Mutational analysis of a minibinder against an archease domain protein

The target was an archease domain-containing protein from unclassified candidate division NC10.

Target sequence: MRDETGFEIFAVTADKGIRAWGRDLPEVFVNAARGMWSLMVEPGTARLQEMLPVRVEAGDRETLLVAWLNELLYLHEAEEFVAAEFAIKELKDTTLEAEVWGERVDRARHALVGHVKAATYHMLQVSPTAGGWEAQIVVDV

Starting binder sequence: SLKEEIKLELKALFHGVQEVKATGRKEYKNIKEKLRKELGEEKAKKPVEEVIKAFRKFKKASDKVFDAILELGKIHRRIFGQ

Predicted starting complex, target first:
């Protein structure tokens, strides 16, 4: 029996898929982010030294998940940020506001284990379950 | 400021290439599915192989664009500081 909240990674041809689940949508979006980060940085090495606010908009809940993950990728790749904790402050059908905690990349302490370039619309799904919610998405690696 | 204006343009480029990659991945799958449905599995084999090869070229090209945008970001940080 799997935990009430979590994520798992699966292979999709040459890319990676993320399945995330939780008791509500904010928890699912956080778990999707945690899943994506596990592909890039070994967990447990980032300190909570800086908070970056994140706001994204999209046309629906599923494309909002894509916008969320792609903004996090922007922070990692373009701003050299390592996210460790995520607090979603507001999640509606088309908007998301969050606080993302972590620190700037430190190559001596952070184990950079992979490279994710984009969240995609492939296998994209956000659906209710008997006990909460589940999402899946393929990311370009 | 000039620093912030350029940063906004670079962020737009970054998300632009992400959108191209995201859309391309899905459309590649849609094209394969449509070919199989219209032609049937046997007759679709060769056209689907051609689509797969074309998508590999697309991914390679979009990866190069992605890398160039990251390089521009590094240059921006060197010029203006983080």
């Amino acid at each position: 029996m799997r935990d009430e909240t979590g994520f798992e990674i699966f292979a999709v041809t040459a890319d990676k898929g993320i399945r995330a689940w939780g008791r509500d949508l904010p928890e699912v979006f956080v778990n999707a982010a945690r899943g994506m980060w596990s592909l890039m940085v070994e967990p447990g090495t980032a300190r909570l030294q800086e908070m970056l606010p994140v706001r994204v908009e999209a046309g629906d809940r599923e494309t909002l998940l894509v916008a969320w993950l792609n903004e996090l990728l922007y922070l990692h790749e373009a701003e050299e940020f390592v996210a460790a904790e995520f607090a979603i402050k507001e999640l509606k059908d088309t908007t998301l506001e969050a606080e993302v905690w972590g620190e700037r990349v430190d190559r001596a302490r952070h184990a950079l284990v992979g490279h994710v370039k984009a969240a995609t619309y492939h296998m994209l799904q956000v659906s209710p379950t008997a006990g909460g919610w589940e999402a899946q998405i393929v990311v370009d690696v | 400021s000039l620093k912030e204006e350029i940063k906004l343009e670079l962020k737009a480029l970054f998300h632009g290439v992400q959108e191209v990659k995201a859309t391309g991945r899905k459309e590649y799958k849609n094209i394969k599915e449509k070919l199989r449905k219209e032609l049937g599995e046997e007759k679709a084999k060769k056209p689907v192989e051609e689509v797969i090869k074309a998508f590999r070229k697309f991914k390679k090209a979009s990866d190069k664009v992605f890398d160039a945008i990251l390089e521009l970001g590094k240059i921006h940080r060197r010029i203006f500081g983080q």

All structures and binding outcomes described here were predicted by computation, and none was measured.

1. The starting design served as the first parent sequence, and with the mutations F55Y and L70V, both in helix 2, it was predicted to bind much more weakly. Binder L70 had rested against target E77, whereas F55 had made no lasting contact with the target. The variant could not be placed reliably on the target, and this round alone could not divide the loss between the mutations.

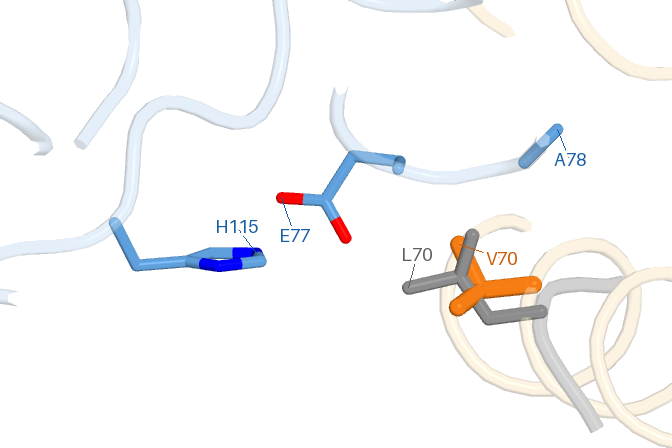
Binder mutation L70V, with the old side chain in gray, the new one in orange and target E77, A78 and H115 in blue. Dashes in these pictures mark polar contacts in a single prediction; the text follows the consensus of the predictions, so the two can differ.

2. Combining K11N and R25Y in helix 1 gave a binder predicted to bind far more weakly than the parent sequence. Binder K11 had formed a salt bridge with target E71 and leaned on Y74, while binder R25 had paired with target D15 and lain against T120 and H122. Each mutation removed a positive charge facing a carboxylate, so either could have contributed.

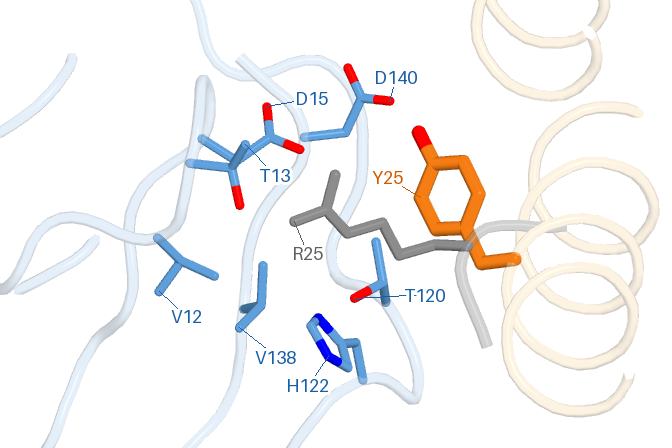
Binder mutation R25Y, superimposed on the parent's pose, near target D15, T120 and H122.

3. With L70V alone, the binder was again predicted to bind much more weakly, so a large loss did not require F55Y. Valine is shorter than leucine and less favorable in a helix. It may have failed to reach target E77 or unsettled helix 2, although no dependable model of the complex emerged to distinguish these possibilities.

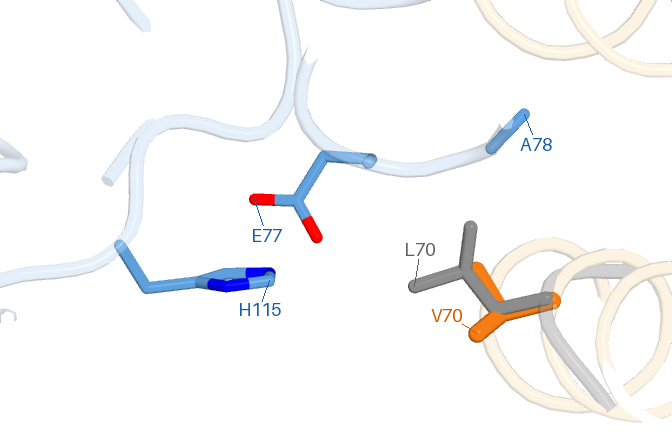
Binder mutation L70V, overlaid on the parent's pose, beside target E77, A78 and H115.

4. The helix 1 double mutant K21D and A22M was predicted to bind far more weakly. Binder K21 had lain along target K117 and A118 and formed a salt bridge with D140, which an aspartate would be expected to repel. Binder A22 had sat against target T120 and Y121, where methionine may have been too large. The round did not separate charge from crowding.

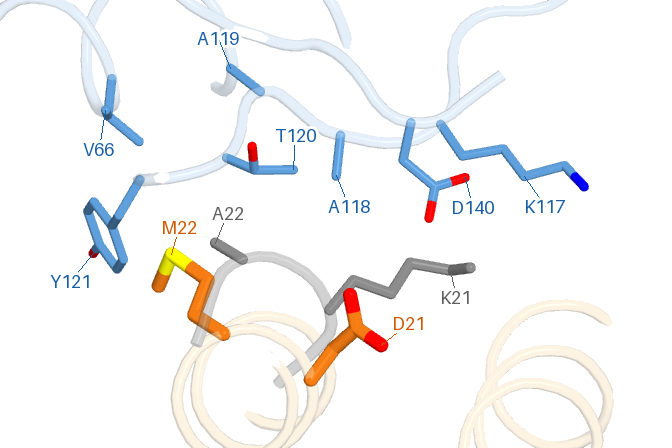
Binder mutations K21D and A22M, placed in the parent's pose, with target K117, A118, T120, Y121 and D140.

5. L70F left the binder predicted to bind about as tightly as the parent sequence, which was retained. The modelled binding arrangement changed, however: the phenylalanine touched target E57 and A58, whereas the leucine had touched E77. The similar outcome therefore did not show that an aromatic ring could replace leucine at the original site.

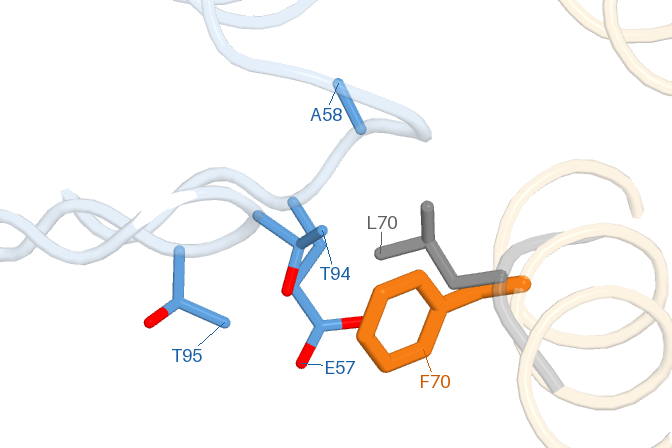
Binder mutation L70F, with the parent superimposed on the variant's pose, near target E57 and A58.

6. When F14L in helix 1 accompanied D63G in helix 2, the binder was predicted to bind much more weakly. The ring of binder F14 had nestled against target L73, Y74 and E77, and binder D63 had formed a salt bridge with target K117. Leucine offers less surface than phenylalanine, while glycine removes the charge and tends to loosen a helix. Any of these effects could have mattered.

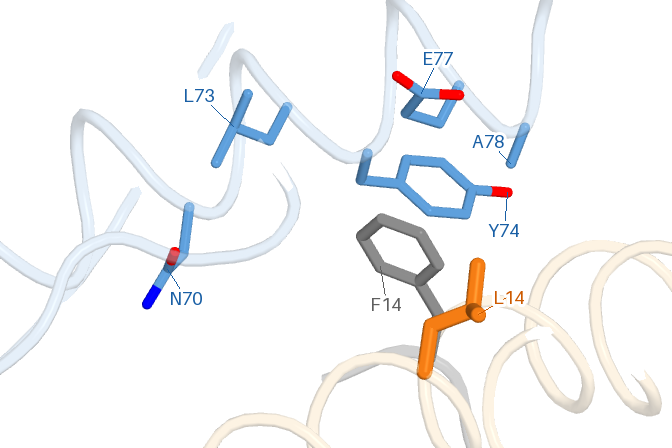
Binder mutation F14L, overlaid on the parent's pose, facing target L73, Y74 and E77.

7. A variant carrying K26N and D63N was predicted to bind more weakly. Binder K26, in helix 1, had leaned against target Y121, which the shorter asparagine might not reach. At binder position 63, asparagine preserved the size of aspartate but not the charge that had paired with target K117. Any relief of repulsion from nearby target D140 was apparently insufficient to offset the combined cost.

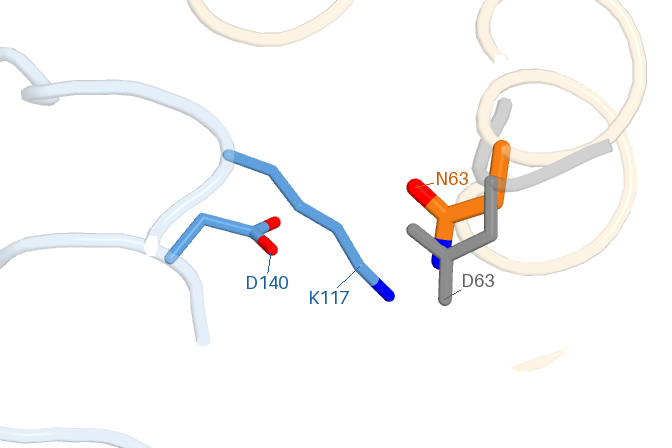
Binder mutation D63N, placed in the parent's pose, with target K117 and D140.

8. Together, K11R and K34R in helix 1 produced a binder predicted to bind far more weakly, although both preserved positive charge. Binder K11 had engaged target E71 and Y74, and binder K34 had no regular partner on the target. With no trustworthy placement of the variant, the contacts did not explain so large a loss.

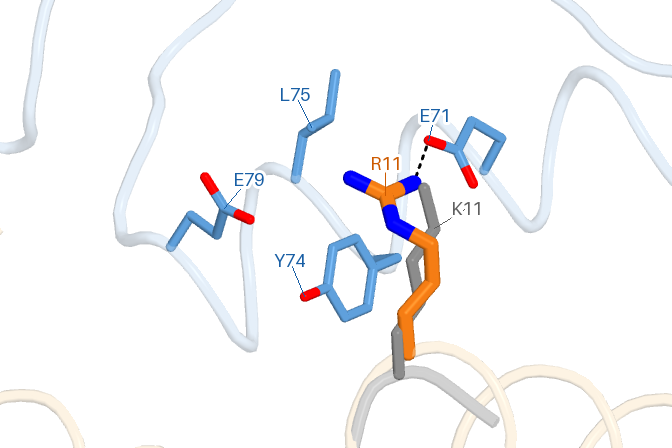
Binder mutation K11R near target E71, Y74, L75 and E79.

9. The single mutant A22L was predicted to bind much more weakly. The methyl group of binder A22 already reached target T120 and Y121, so leucine probably needed more room than this loop allowed. The same crowding would be consistent with the methionine variant of round 4.

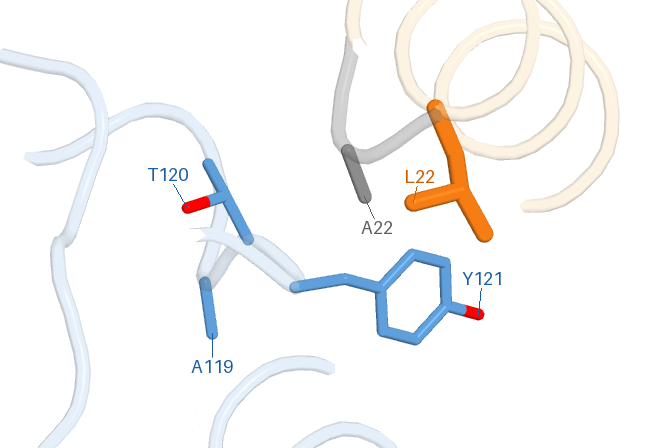
Binder mutation A22L, superimposed on the parent's pose, beside target A119, T120 and Y121.

10. After the mutation R25V, the binder was predicted to bind far more weakly. A short, uncharged valine could not reproduce the arginine's salt bridge with target D15, and it probably also fell short of target T120 and H122.

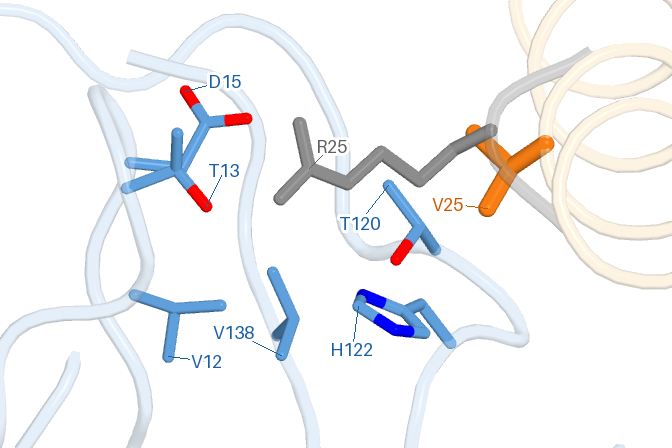
Binder mutation R25V, overlaid on the parent's pose, with target D15, T120 and H122.

11. R25M likewise yielded a binder predicted to bind much more weakly. Methionine retains much of arginine's length and flexibility, but has no charge to offer target D15. Taken with the valine and tyrosine variants, this suggested that binder position 25 needed its charged tip, and that bulk alone was insufficient.

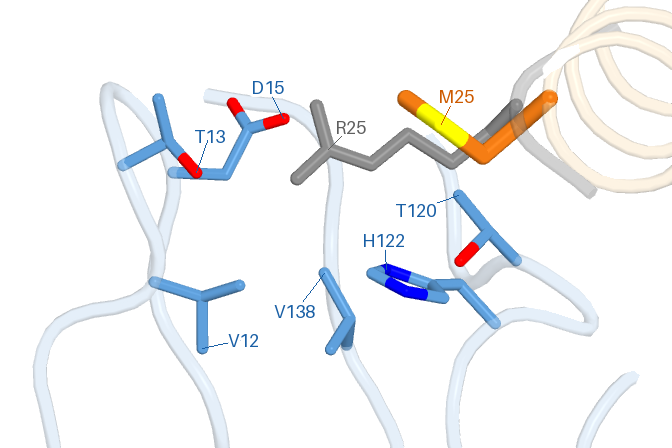
Binder mutation R25M, placed in the parent's pose, near target T13, D15, T120 and H122.

12. With E19I and A22I in helix 1, the binder was predicted to bind more weakly. Binder E19 had both touched and hydrogen-bonded to target Y121, and an isoleucine side chain cannot make such a bond. The branched residue at binder position 22 may also have crowded target T120 and Y121, but the individual effects remained unresolved.

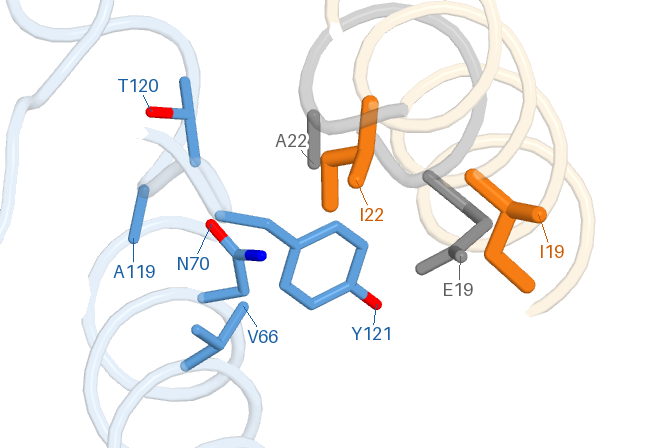
Binder mutations E19I and A22I, superimposed on the parent's pose, with target N70, T120 and Y121.

13. The K21S variant was predicted to bind more weakly than the parent sequence. Serine lacks the charge that had paired binder K21 with target D140, as well as the long chain that had covered target K117 and A118. The loss was smaller than in round 4, perhaps because the charge was not reversed, or because binder A22 was intact.

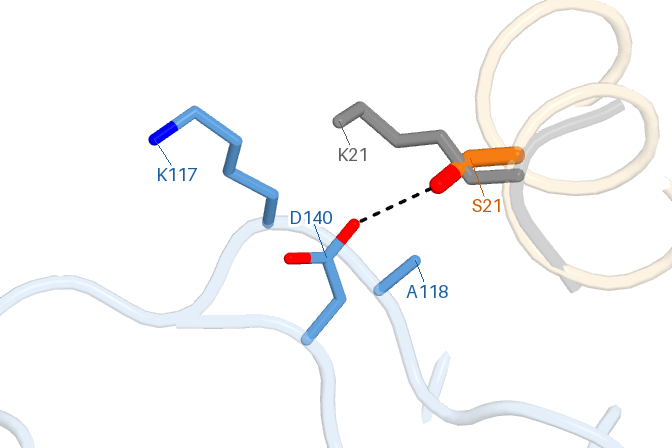
Binder mutation K21S beside target K117, A118 and D140.

14. Introducing K59Y into helix 2 gave a design predicted to bind more weakly. Binder K59 had formed a salt bridge with target D140 and a hydrogen bond to the backbone of target V141. These attractions seemed to outweigh the cost of lying near the positive charge of target K117, and a neutral tyrosine could not maintain the ion pair.

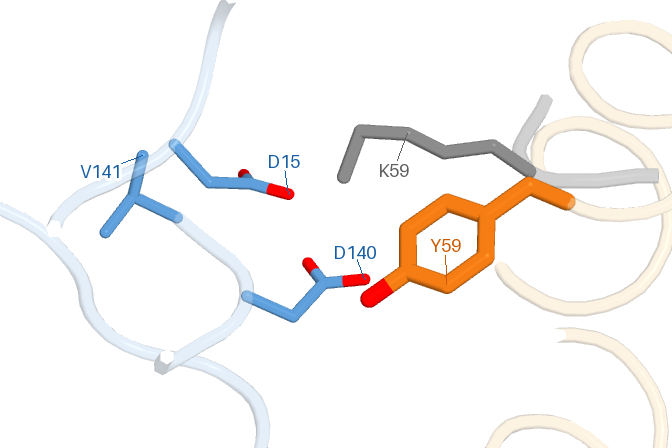
Binder mutation K59Y, overlaid on the parent's pose, near target D15, D140 and V141.

15. Carrying only K11R, the binder was predicted to bind more weakly. Arginine's broad, flat end may have fitted less well than lysine against target E71 and Y74. The loss was milder than in round 8, suggesting that K34R had contributed there. The starting design remained the parent sequence.

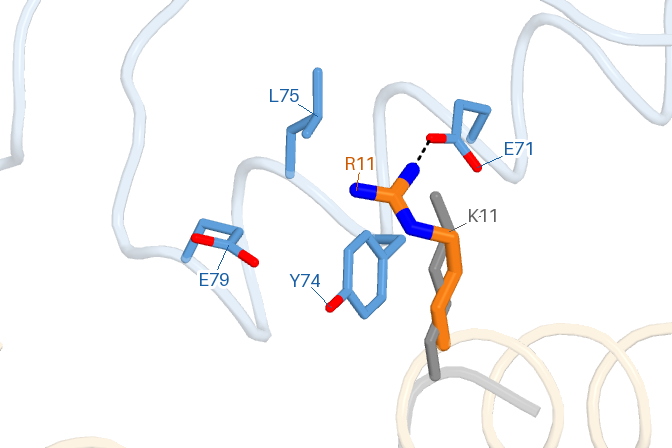
Binder mutation K11R with target E71, Y74, L75 and E79.

16. With G73F in helix 2, the binder was predicted to bind much more tightly. The glycine had made no persistent contact, whereas the phenylalanine settled against target Y74 and A78, and binder F66 gained a contact with target E77. The ring probably buried nonpolar surface on the target helix, and replacing glycine may also have steadied the binder's own helix. This variant became the parent sequence.

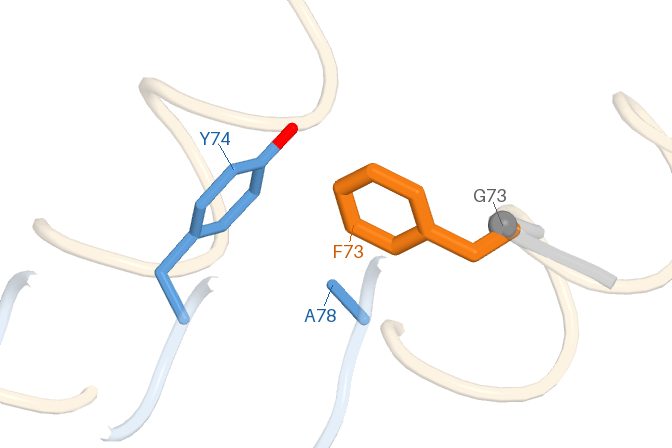
Binder mutation G73F beside target Y74 and A78.

17. Adding K29Q in helix 1 and R56N in helix 2 gave a binder predicted to bind more tightly than the new parent sequence, and both mutations were kept. Binder Q29 lay against target H122, as the lysine had. Binder N56 only grazed target A14, where R56 had made no lasting contact, and binder K59 now also rested on A14. Trimming two long, positive side chains may have let this region settle closer, but neither mutation could be credited alone.

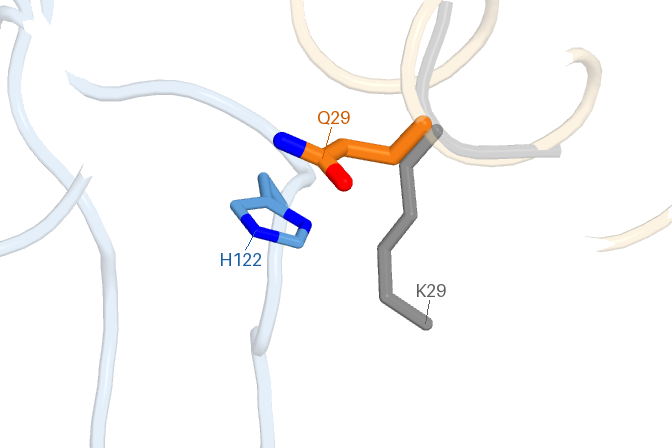
Binder mutation K29Q next to target H122.

The best design of the series carried K29Q, R56N and G73F, and it was predicted to bind much more tightly than the starting design, with a confidently modelled interface.

Final binder sequence: SLKEEIKLELKALFHGVQEVKATGRKEYQNIKEKLRKELGEEKAKKPVEEVIKAFNKFKKASDKVFDAILELFKIHRRIFGQ

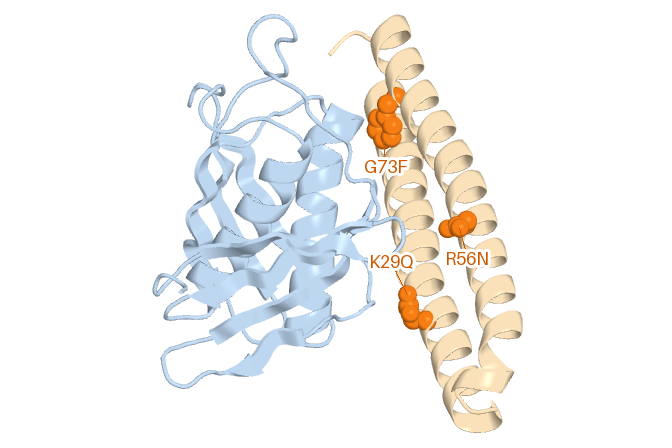
The whole final complex, with the target in pale blue, the binder in pale orange and the side chains that differ from the start as orange spheres.

Along the target helix spanning N70 to E79, the predictions favored large nonpolar side chains on the binder: phenylalanine at 73 against target Y74 and A78, and leucine at 70 against target E77. Binder F14 and F66 shared this surface, and binder H15 and Q18 added hydrogen bonds, though none of these was tested alone. Opposite the target's acidic residues, they favored long, positive side chains, with binder K11 facing E71, R25 facing D15, and K21 and K59 facing D140. Against target T120 and Y121, they favored a small residue, alanine, at binder position 22. The changes they disfavored were adding bulk at 22, shortening L70 to valine, leaving glycine at 73, removing those paired charges and even exchanging K11 for arginine.